Tuning a nanobody against a Hymenobacter lipocalin-like protein

The target is a lipocalin-like domain-containing protein from Hymenobacter. The site is a stretch of beta strands and neighboring loops that mixes aromatic rings, charged side chains and accessible backbone. Every structure and outcome here is a computational prediction, untested by experiment.

Target sequence: MKLHFRSYLCILMASAGLLAGCSKSPVTPEAAKAELLVGHWELTQTDGGPTGGIQAAAPDEKHEIVFTNNKATFIRNGVATASPSYTLFQANSYVNRCPQTFLAYGRRSGQEKEFIERITSTELVIVEDYADGLGYYYKRR

Starting nanobody sequence: QLQLVESGGGLVQAGGSMRLSCAASRNIDSYEMGWHRQAPGKQRELVAKIKPQRNIYADSVKGRFTISRDNTKNTVYLQMNSLKVEDTAVYYCAAADWDSDEDYWGQGTQVTVSS

Backbone model:
């Protein structure tokens, strides 16, 4: 009883966890994420999709992105394949119901949404914001 | 103006395979390329789209259809395997400029899957 009461009370007092349900990605403001994003990133793994599993990047299919202040250049096996403009904006994620920093390529990419789940000086995780979406994991080069 | 010409459509038996081609009149590197289809009496729907990170497919075709491109030929393909009667439609190649409002569409090619 006491243990259940205390757990129940903590859950009720911290019900923000259910209502907000959000991991704090709190201390990196959008401007700081934009600064960290600039650079050269190499795909190391993906996860999610229909199977939900983790898949290491194939050694013979190298995927890279180079972000400048306003362009994202996608590179496959050393060859640039697309170089759209990009924008960052705040929106609530469908998959986790939390405010996230979204990344949109070009002017027409409003329906296929991705957000930056995590970014540090060495790591970048981009997540597709829909059911069975992939997570893309990059290291800085 | 970018021009898109589809080819490869026709009649095929259920369970069969077919490859559609979309020849572009110029370089397609700056365009988001895709295939859409429209069955009789239905709205046009996305079938497949080439995204920089990966290709996107409608749920109804995942595992059966594969979109690809050959930039040296300015051509986009749709390989359709394990075809079903429900895949019967006019198939359209589409190109959207990354950074403008311009959309381009081919004339369409009929695919008919018989049981």
């Amino acid at each position: 009883m006491k243990l259940h009461f205390r757990s129940y009370l903590c859950i009720l007092m911290a019900s923000a966890g259910l209502l907000a349900g959000c991991s704090k990605s709190p201390v990196t403001p959008e401007a700081a994420k934009a600064e960290l994003l600039v650079g050269h990133w190499e795909l190391t793994q993906t996860d999610g999709g229909p199977t939900g599993g983790i898949q290491a990047a194939a050694p013979d299919e190298k995927h890279e992105i180079v972000f400048t202040n306003n362009k994202a250049t996608f590179i496959r096996n050393g060859v640039a394949t697309a170089s759209p403009s990009y924008t960052l904006f705040q929106a609530n994620s469908y998959v986790n119901r939390c405010p996230q920093t979204f990344l949109a390529y070009g002017r027409r990419s409003g329906q296929e949404k991705e957000f930056i789940e995590r970014i540090t000086s060495t790591e970048l995780v981009i997540v597709e914001d829909y059911a069975d979406g992939l997570g893309y994991y990059y290291k800085r080069r | 103006q970018l021009q898109l010409v589809e080819s490869g459509g026709g009649l095929v038996q259920a369970g069969g395979s077919m490859r559609l081609s979309c020849a572009a009149s110029r370089n397609i590197d700056s365009y988001e390329m895709g295939w859409h289809r429209q069955a009789p009496g239905k709205q046009r729907e996305l079938v497949a789209k080439i995204k920089p990170q990966r290709n996107i497919y409608a749920d109804s075709v995942k595992g059966r259809f594969t979109i690809s491109r050959d930039n040296t030929k300015n051509t986009v393909y749709l390989q359709m395997n394990s075809l079903k009667v429900e895949d019967t439609a006019v198939y359209y190649c589409a190109a959207a400029d990354w950074d403008s409002d311009e959309d381009y569409w081919g004339q369409g090619t009929q695919v008919t899957v018989s049981s």

Residues are numbered sequentially along each chain, without an antibody numbering scheme. At the start, the nanobody's CDR2 loop sets Pro52 and Gln53 against target Phe74, while its Arg54 pairs with target Glu128. In CDR3, Trp98 rests on target Ala82 and Pro84, and Asp103 pairs with target Arg108. Each variant is built on and compared with the baseline, the best design so far. All mutations are in the nanobody.

The first variant combines Arg54→Ser with Asp103→Leu, and it scores below the baseline. Arg54 has a salt bridge to target Glu128, a hydrogen bond to Tyr130 and contact with Leu134. Serine is probably too short to replace these, and leucine has no charge to offer target Arg108. The variant cannot be placed reliably on the target, so this is an inference from the old contacts.

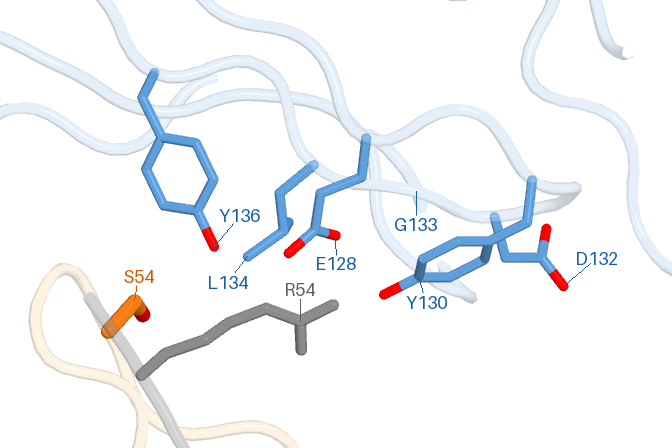
Arg54→Ser, with the old side chain in gray, the new one in orange and target residues, including Glu128, Tyr130 and Leu134, in blue. These views use one predicted model apiece and draw its polar contacts as dashes; the text goes by what most predictions agree on, which may be fewer bonds.

Next comes Gln53→Lys, and the predicted effect is strongly positive. Both side chains lie against target Phe74 and Tyr136, but lysine trades glutamine's hydrogen bond to target Tyr138 for a salt bridge to Glu114. It likely suits this spot because its hydrocarbon stem can follow the rings while its charged tip reaches the acid. Nearby, nanobody Lys51 and Asn55 gain hydrogen bonds to target Arg76, and the Pro52 backbone bonds to target Thr81, though some other contacts lapse. This variant becomes the baseline.

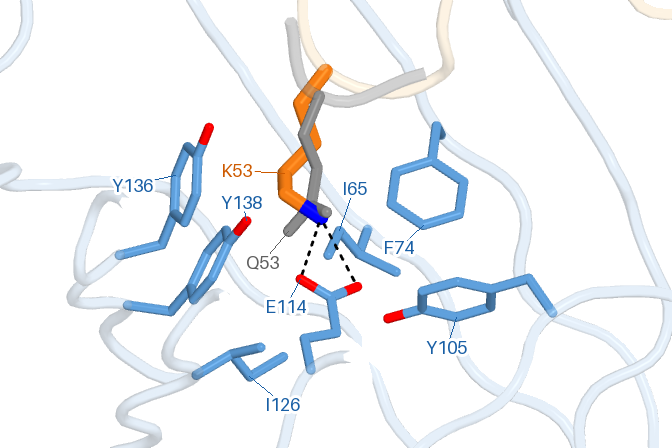
Gln53→Lys among target Phe74, Glu114, Tyr136 and Tyr138.

With Lys53→Leu, computed binding goes down. Leucine still meets target Tyr136 and picks up His63, but gives up Phe74 and the salt bridge to Glu114. Hydrophobic contact alone seems a poor substitute for the charge pair, and Lys53 stays.

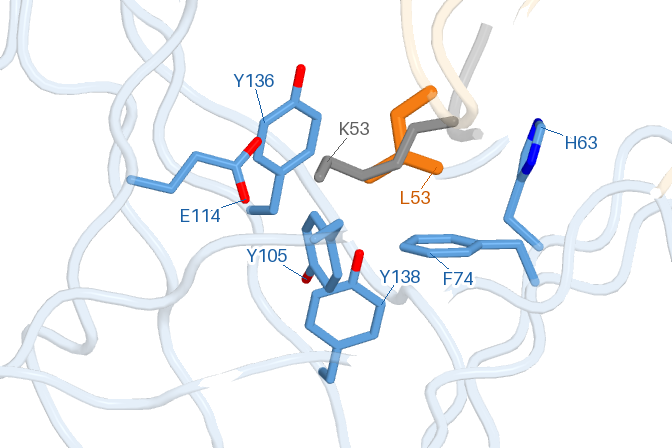
Lys53→Leu with target His63, Phe74, Glu114 and Tyr136.

In CDR3, Asp97→Thr together with Glu102→Asp is computed to be highly unfavorable. Both original residues hydrogen-bond to target Arg108 through their backbones, which the replacements could in principle do too. The contacts therefore do not explain the drop, and the variant has no dependable modelled position to inspect. A change in loop shape is one possibility.

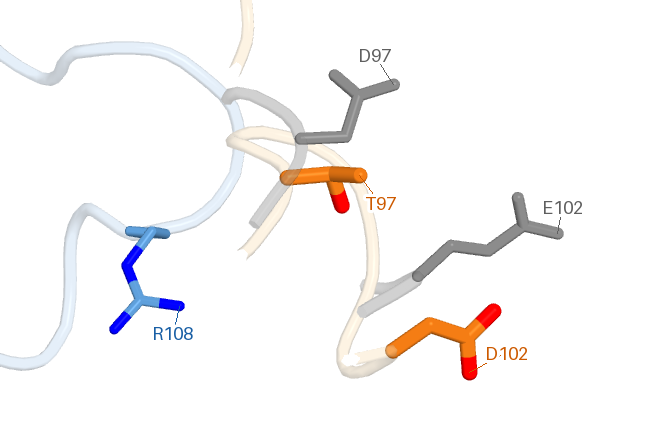
Asp97→Thr and Glu102→Asp beside target Arg108.

A variant carrying Pro52→Ile and Trp98→Tyr is inferior by the score. Isoleucine keeps proline's contacts with target Phe74 and Ala82 and extends to Pro84 and Tyr105, but the backbone hydrogen bond to Thr81 goes. The new tyrosine touches target Pro84 and Tyr105, losing tryptophan's contact with Ala82 and its backbone bond to Arg107. The whole nanobody shifts, and its Asp29 and Arg69 let go of target Ser83 and Thr81, respectively. Crowding may be responsible, though the two mutations cannot be separated here.

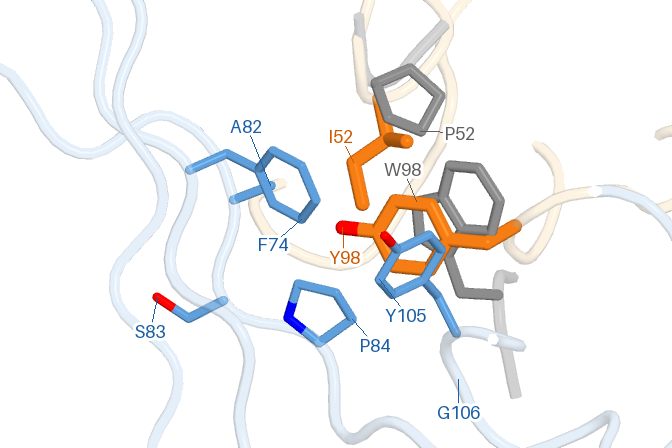
Pro52→Ile and Trp98→Tyr near target Phe74, Ala82, Pro84 and Tyr105, with the old nanobody laid onto the new pose.

On its own, Arg54→Trp scores far below the baseline. The salt bridge to target Glu128 and the hydrogen bonds to Tyr130 and Tyr136 disappear, and the indole ring only grazes Arg76 and Tyr136. CDR3 also loses hydrogen bonds to target Ser85 and Arg108. A rigid, neutral ring apparently cannot stand in for arginine's flexible reach and positive charge.

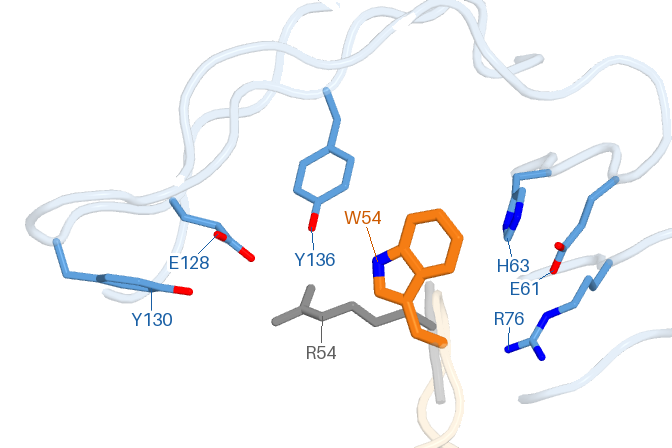
Arg54→Trp with target Arg76, Glu128, Tyr130 and Tyr136.

For Lys53→Asn, the predicted effect is strongly negative. No trustworthy arrangement of the complex emerges. Asparagine is short and neutral, so it probably neither spans target Phe74 and Tyr136 nor replaces the salt bridge to Glu114.

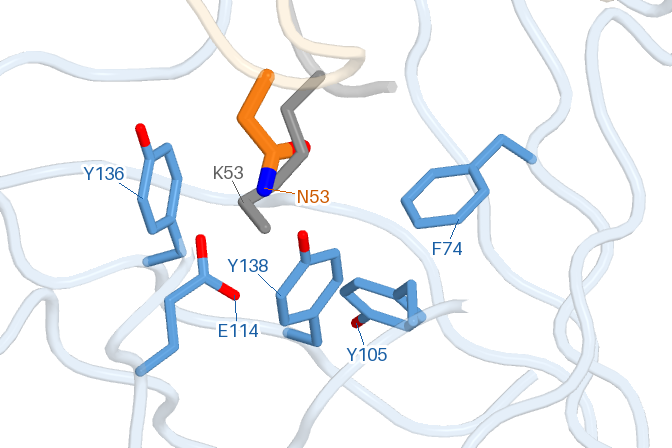
Lys53→Asn with target Phe74, Glu114 and Tyr136.

Pairing Lys53→Ile with Trp98→Tyr sends computed binding sharply down. Isoleucine sits against target Leu43, His63 and Tyr136, leaving Phe74 and Glu114. The nanobody shifts, and its Pro52 loses contact with target Thr81 and Ala82. Tyr98, meanwhile, preserves tryptophan's contacts with target Ala82, Pro84 and Arg107. That makes position 53 the likelier source of trouble, without proving it.

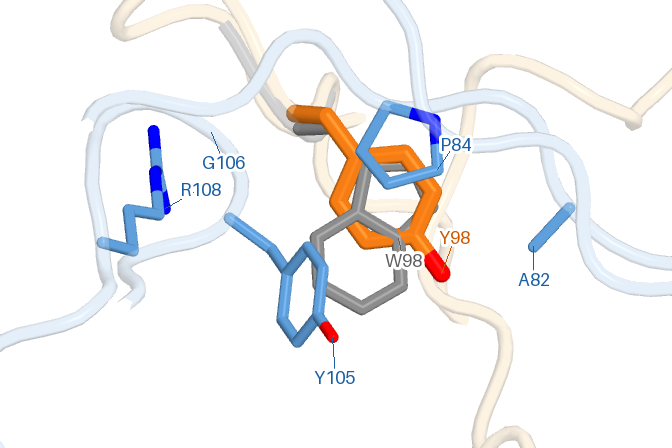
Trp98→Tyr near target Ala82, Pro84 and Tyr105.

The combination of Pro52→Gly and Lys53→Asp is far inferior by the score. Its placement on the target is uncertain, but chemistry suggests two problems. Glycine removes the ring that rests on target Phe74 and Ala82 and may loosen the loop. Aspartate brings a negative charge to the position that pairs with target Glu114, itself negative.

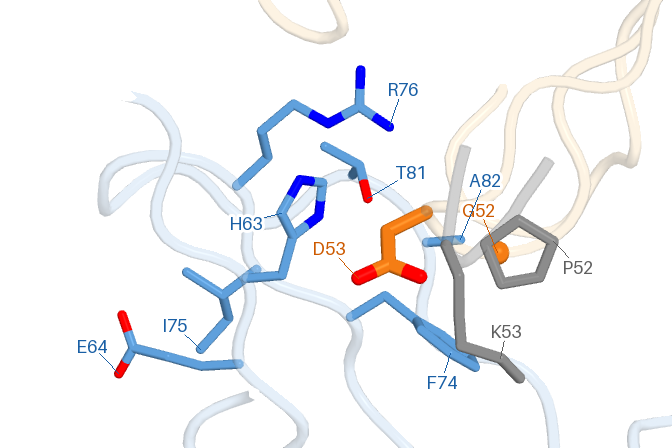
Pro52→Gly and Lys53→Asp with target His63, Phe74, Arg76 and Ala82.

Asp29→Ile with Trp98→Tyr is computed to be favorable. In CDR1, residue 29 keeps its backbone hydrogen bond to target Ser83, and isoleucine adds close contact with Ala80 and Ser83. Tyr98 covers target Ala82 and Pro84 and bonds to the Arg107 backbone, just as tryptophan does. Nanobody Asp99 also gains a salt bridge to target Lys71. The snugger fit of CDR1 is a plausible contributor, but neither mutation is tested alone. Both join Lys53 in the baseline.

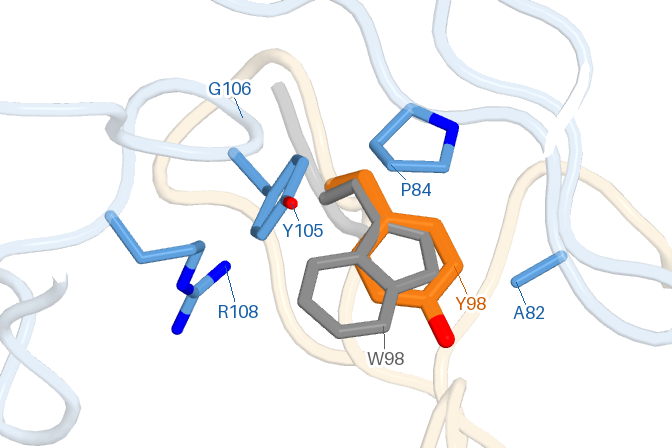
Trp98→Tyr with target Ala82, Pro84, Gly106 and Arg108.

Adding Pro52→Trp and Ala96→Asp has a negative predicted effect. Tryptophan reaches beyond target Phe74 and Ala82 to Pro84 and Tyr105, but loses the backbone hydrogen bond to Thr81, much as isoleucine does at this position. Residue 96 makes only glancing contact with target Arg108 before and after, so the new acid forms no salt bridge. Touching more of the target does not necessarily make a better design.

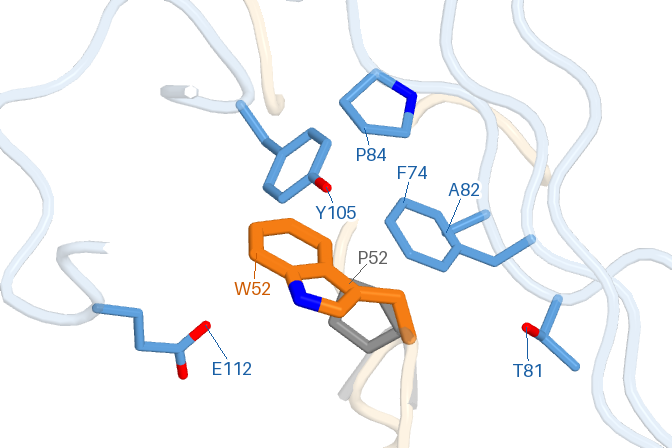
Pro52→Trp among target Phe74, Thr81, Ala82, Pro84 and Tyr105.

The variant with Ile29→Asn and Asp97→His scores above the baseline. Asparagine retains the backbone bond to target Ser83, lies against Thr81 and Ala82, and replaces isoleucine's nonpolar contact with Ala80 with a hydrogen bond to that residue's backbone. A small amide seems well matched to this accessible strand. His97 only brushes target Arg108, giving up aspartate's backbone bond there.

Elsewhere, nanobody Arg54 gains contact with target Tyr130 and Leu134, and nanobody Asn71 swaps a hydrogen bond to target Ala80 for contact with Val79. The link from Pro52 to target Thr81 and the salt bridge from Asp99 to target Lys71 both go, suggesting that neither is essential. Both mutations are carried forward, and the credit belongs to the pair.

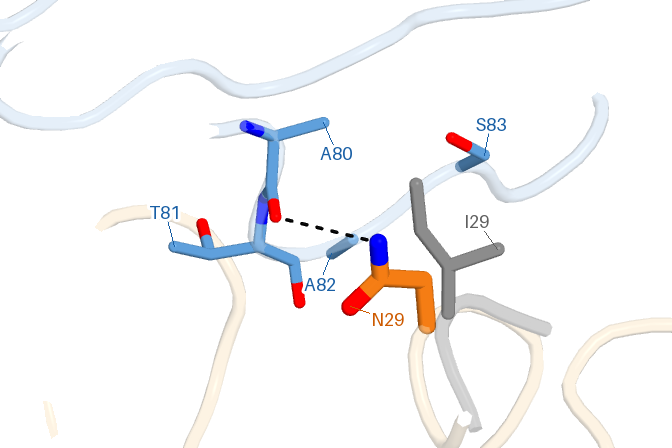
Ile29→Asn alongside target Ala80, Thr81, Ala82 and Ser83.

Made alone on this baseline, Lys53→Ile is computed to be unfavorable. Isoleucine keeps target Tyr136 but loses Phe74 and Glu114. New salt bridges from nanobody Asp99 and Asp101 to target Lys71 and Arg107, respectively, apparently do not compensate. As with leucine, the missing positive tip is a likely cause.

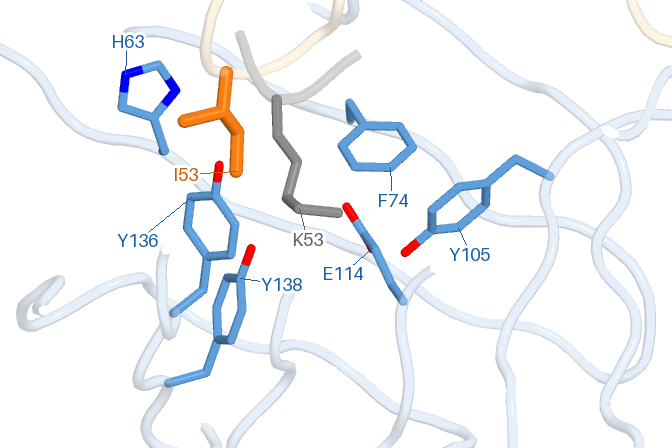
Lys53→Ile with target Phe74, Glu114 and Tyr136.

When Pro52→Ala is combined with Ile56→Val, computed binding falls steeply. Alanine holds on to target Phe74 but not Ala82, and valine loses isoleucine's faint contact with target Glu112. These small differences hardly explain so large a drop. The original residues may also help to hold CDR2 in shape.

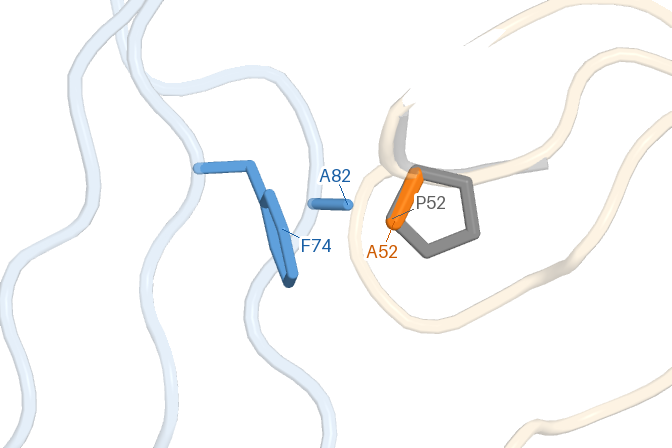
Pro52→Ala beside target Phe74 and Ala82.

Pro52→Gly plus Tyr98→Ala scores far below the baseline. The modelled complex is too uncertain for new contacts to be read. In the baseline, proline covers target Phe74 and Ala82, and tyrosine covers Ala82 and Pro84, so removing both rings probably leaves this nonpolar patch without a partner.

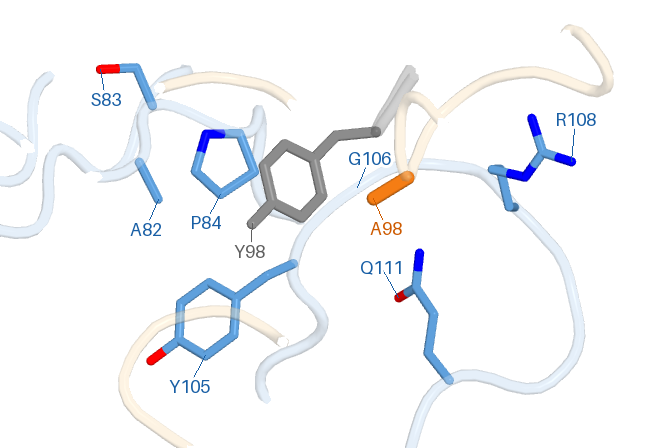
Tyr98→Ala near target Ala82, Pro84 and Tyr105, with the variant laid onto the earlier design's pose.

With Asn29→Asp and Asp103→Glu, the predicted effect is negative. Asp29 keeps the backbone bond to target Ser83 but loses the contacts with Ala80, Thr81 and Ala82, perhaps because its side chain cannot donate a hydrogen bond as asparagine's can. Glu103, a carbon longer than aspartate, loses the salt bridge to target Arg108 and only skims that residue. Added contacts elsewhere in CDR3 do not make up the difference, and the baseline stands.

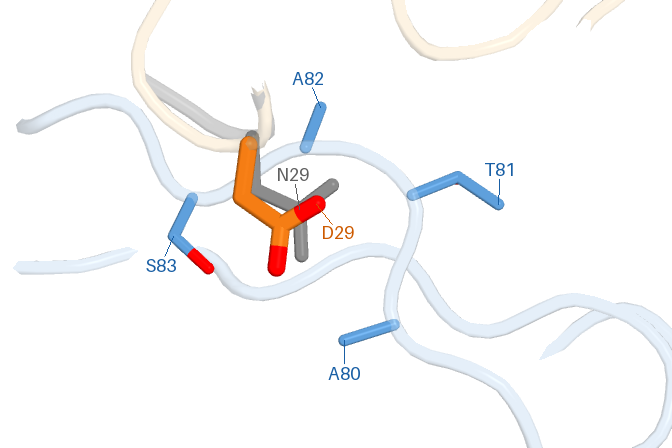
Asn29→Asp alongside target Ala80, Thr81, Ala82 and Ser83.

The best design overall differs from the start by Asp29→Asn, Gln53→Lys, Asp97→His and Trp98→Tyr. It scores far above the starting nanobody, and its interface is predicted with confidence.

Final sequence: QLQLVESGGGLVQAGGSMRLSCAASRNINSYEMGWHRQAPGKQRELVAKIKPKRNIYADSVKGRFTISRDNTKNTVYLQMNSLKVEDTAVYYCAAAHYDSDEDYWGQGTQVTVSS

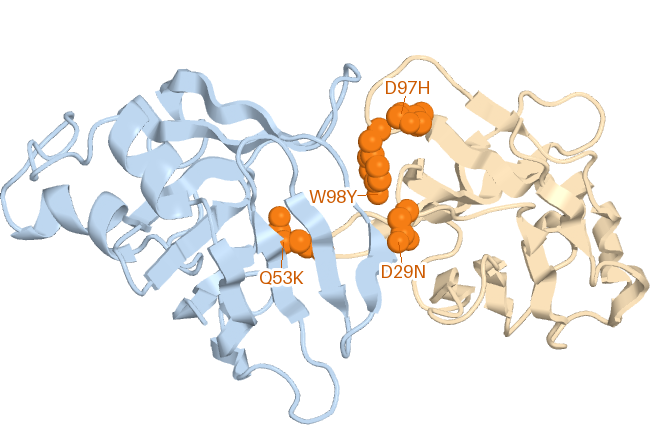
The whole final complex, with the target in pale blue, the nanobody in pale orange and the side chains that differ from the start as orange spheres.

Against this target, the predictions most clearly favor long, positively charged side chains in CDR2. Lys53 runs past target Phe74 and Tyr136 to Glu114, and Arg54 pairs with target Glu128. Single mutations support both choices. The evidence elsewhere comes from paired mutations and is less direct. It favors proline at 52 against target Phe74 and Ala82, an aromatic ring at 98 over target Ala82 and Pro84, and a neutral residue at 29, preferably asparagine, along the strand at target Ala80.

Framework Arg69 and Asn71 support the modelled interface at target Thr81 and Val79. In CDR3, Asp99 holds target Ser85, while the Ser100 backbone and the short acid Asp103 engage target Arg108. The predictions argue against neutral or acidic side chains at 53, giving up the arginine at 54, replacing Pro52 with something either bulkier or smaller, and stripping the ring from 98. They also counsel care around target Arg108, where variants with even conservative swaps among the nanobody's acidic residues score lower.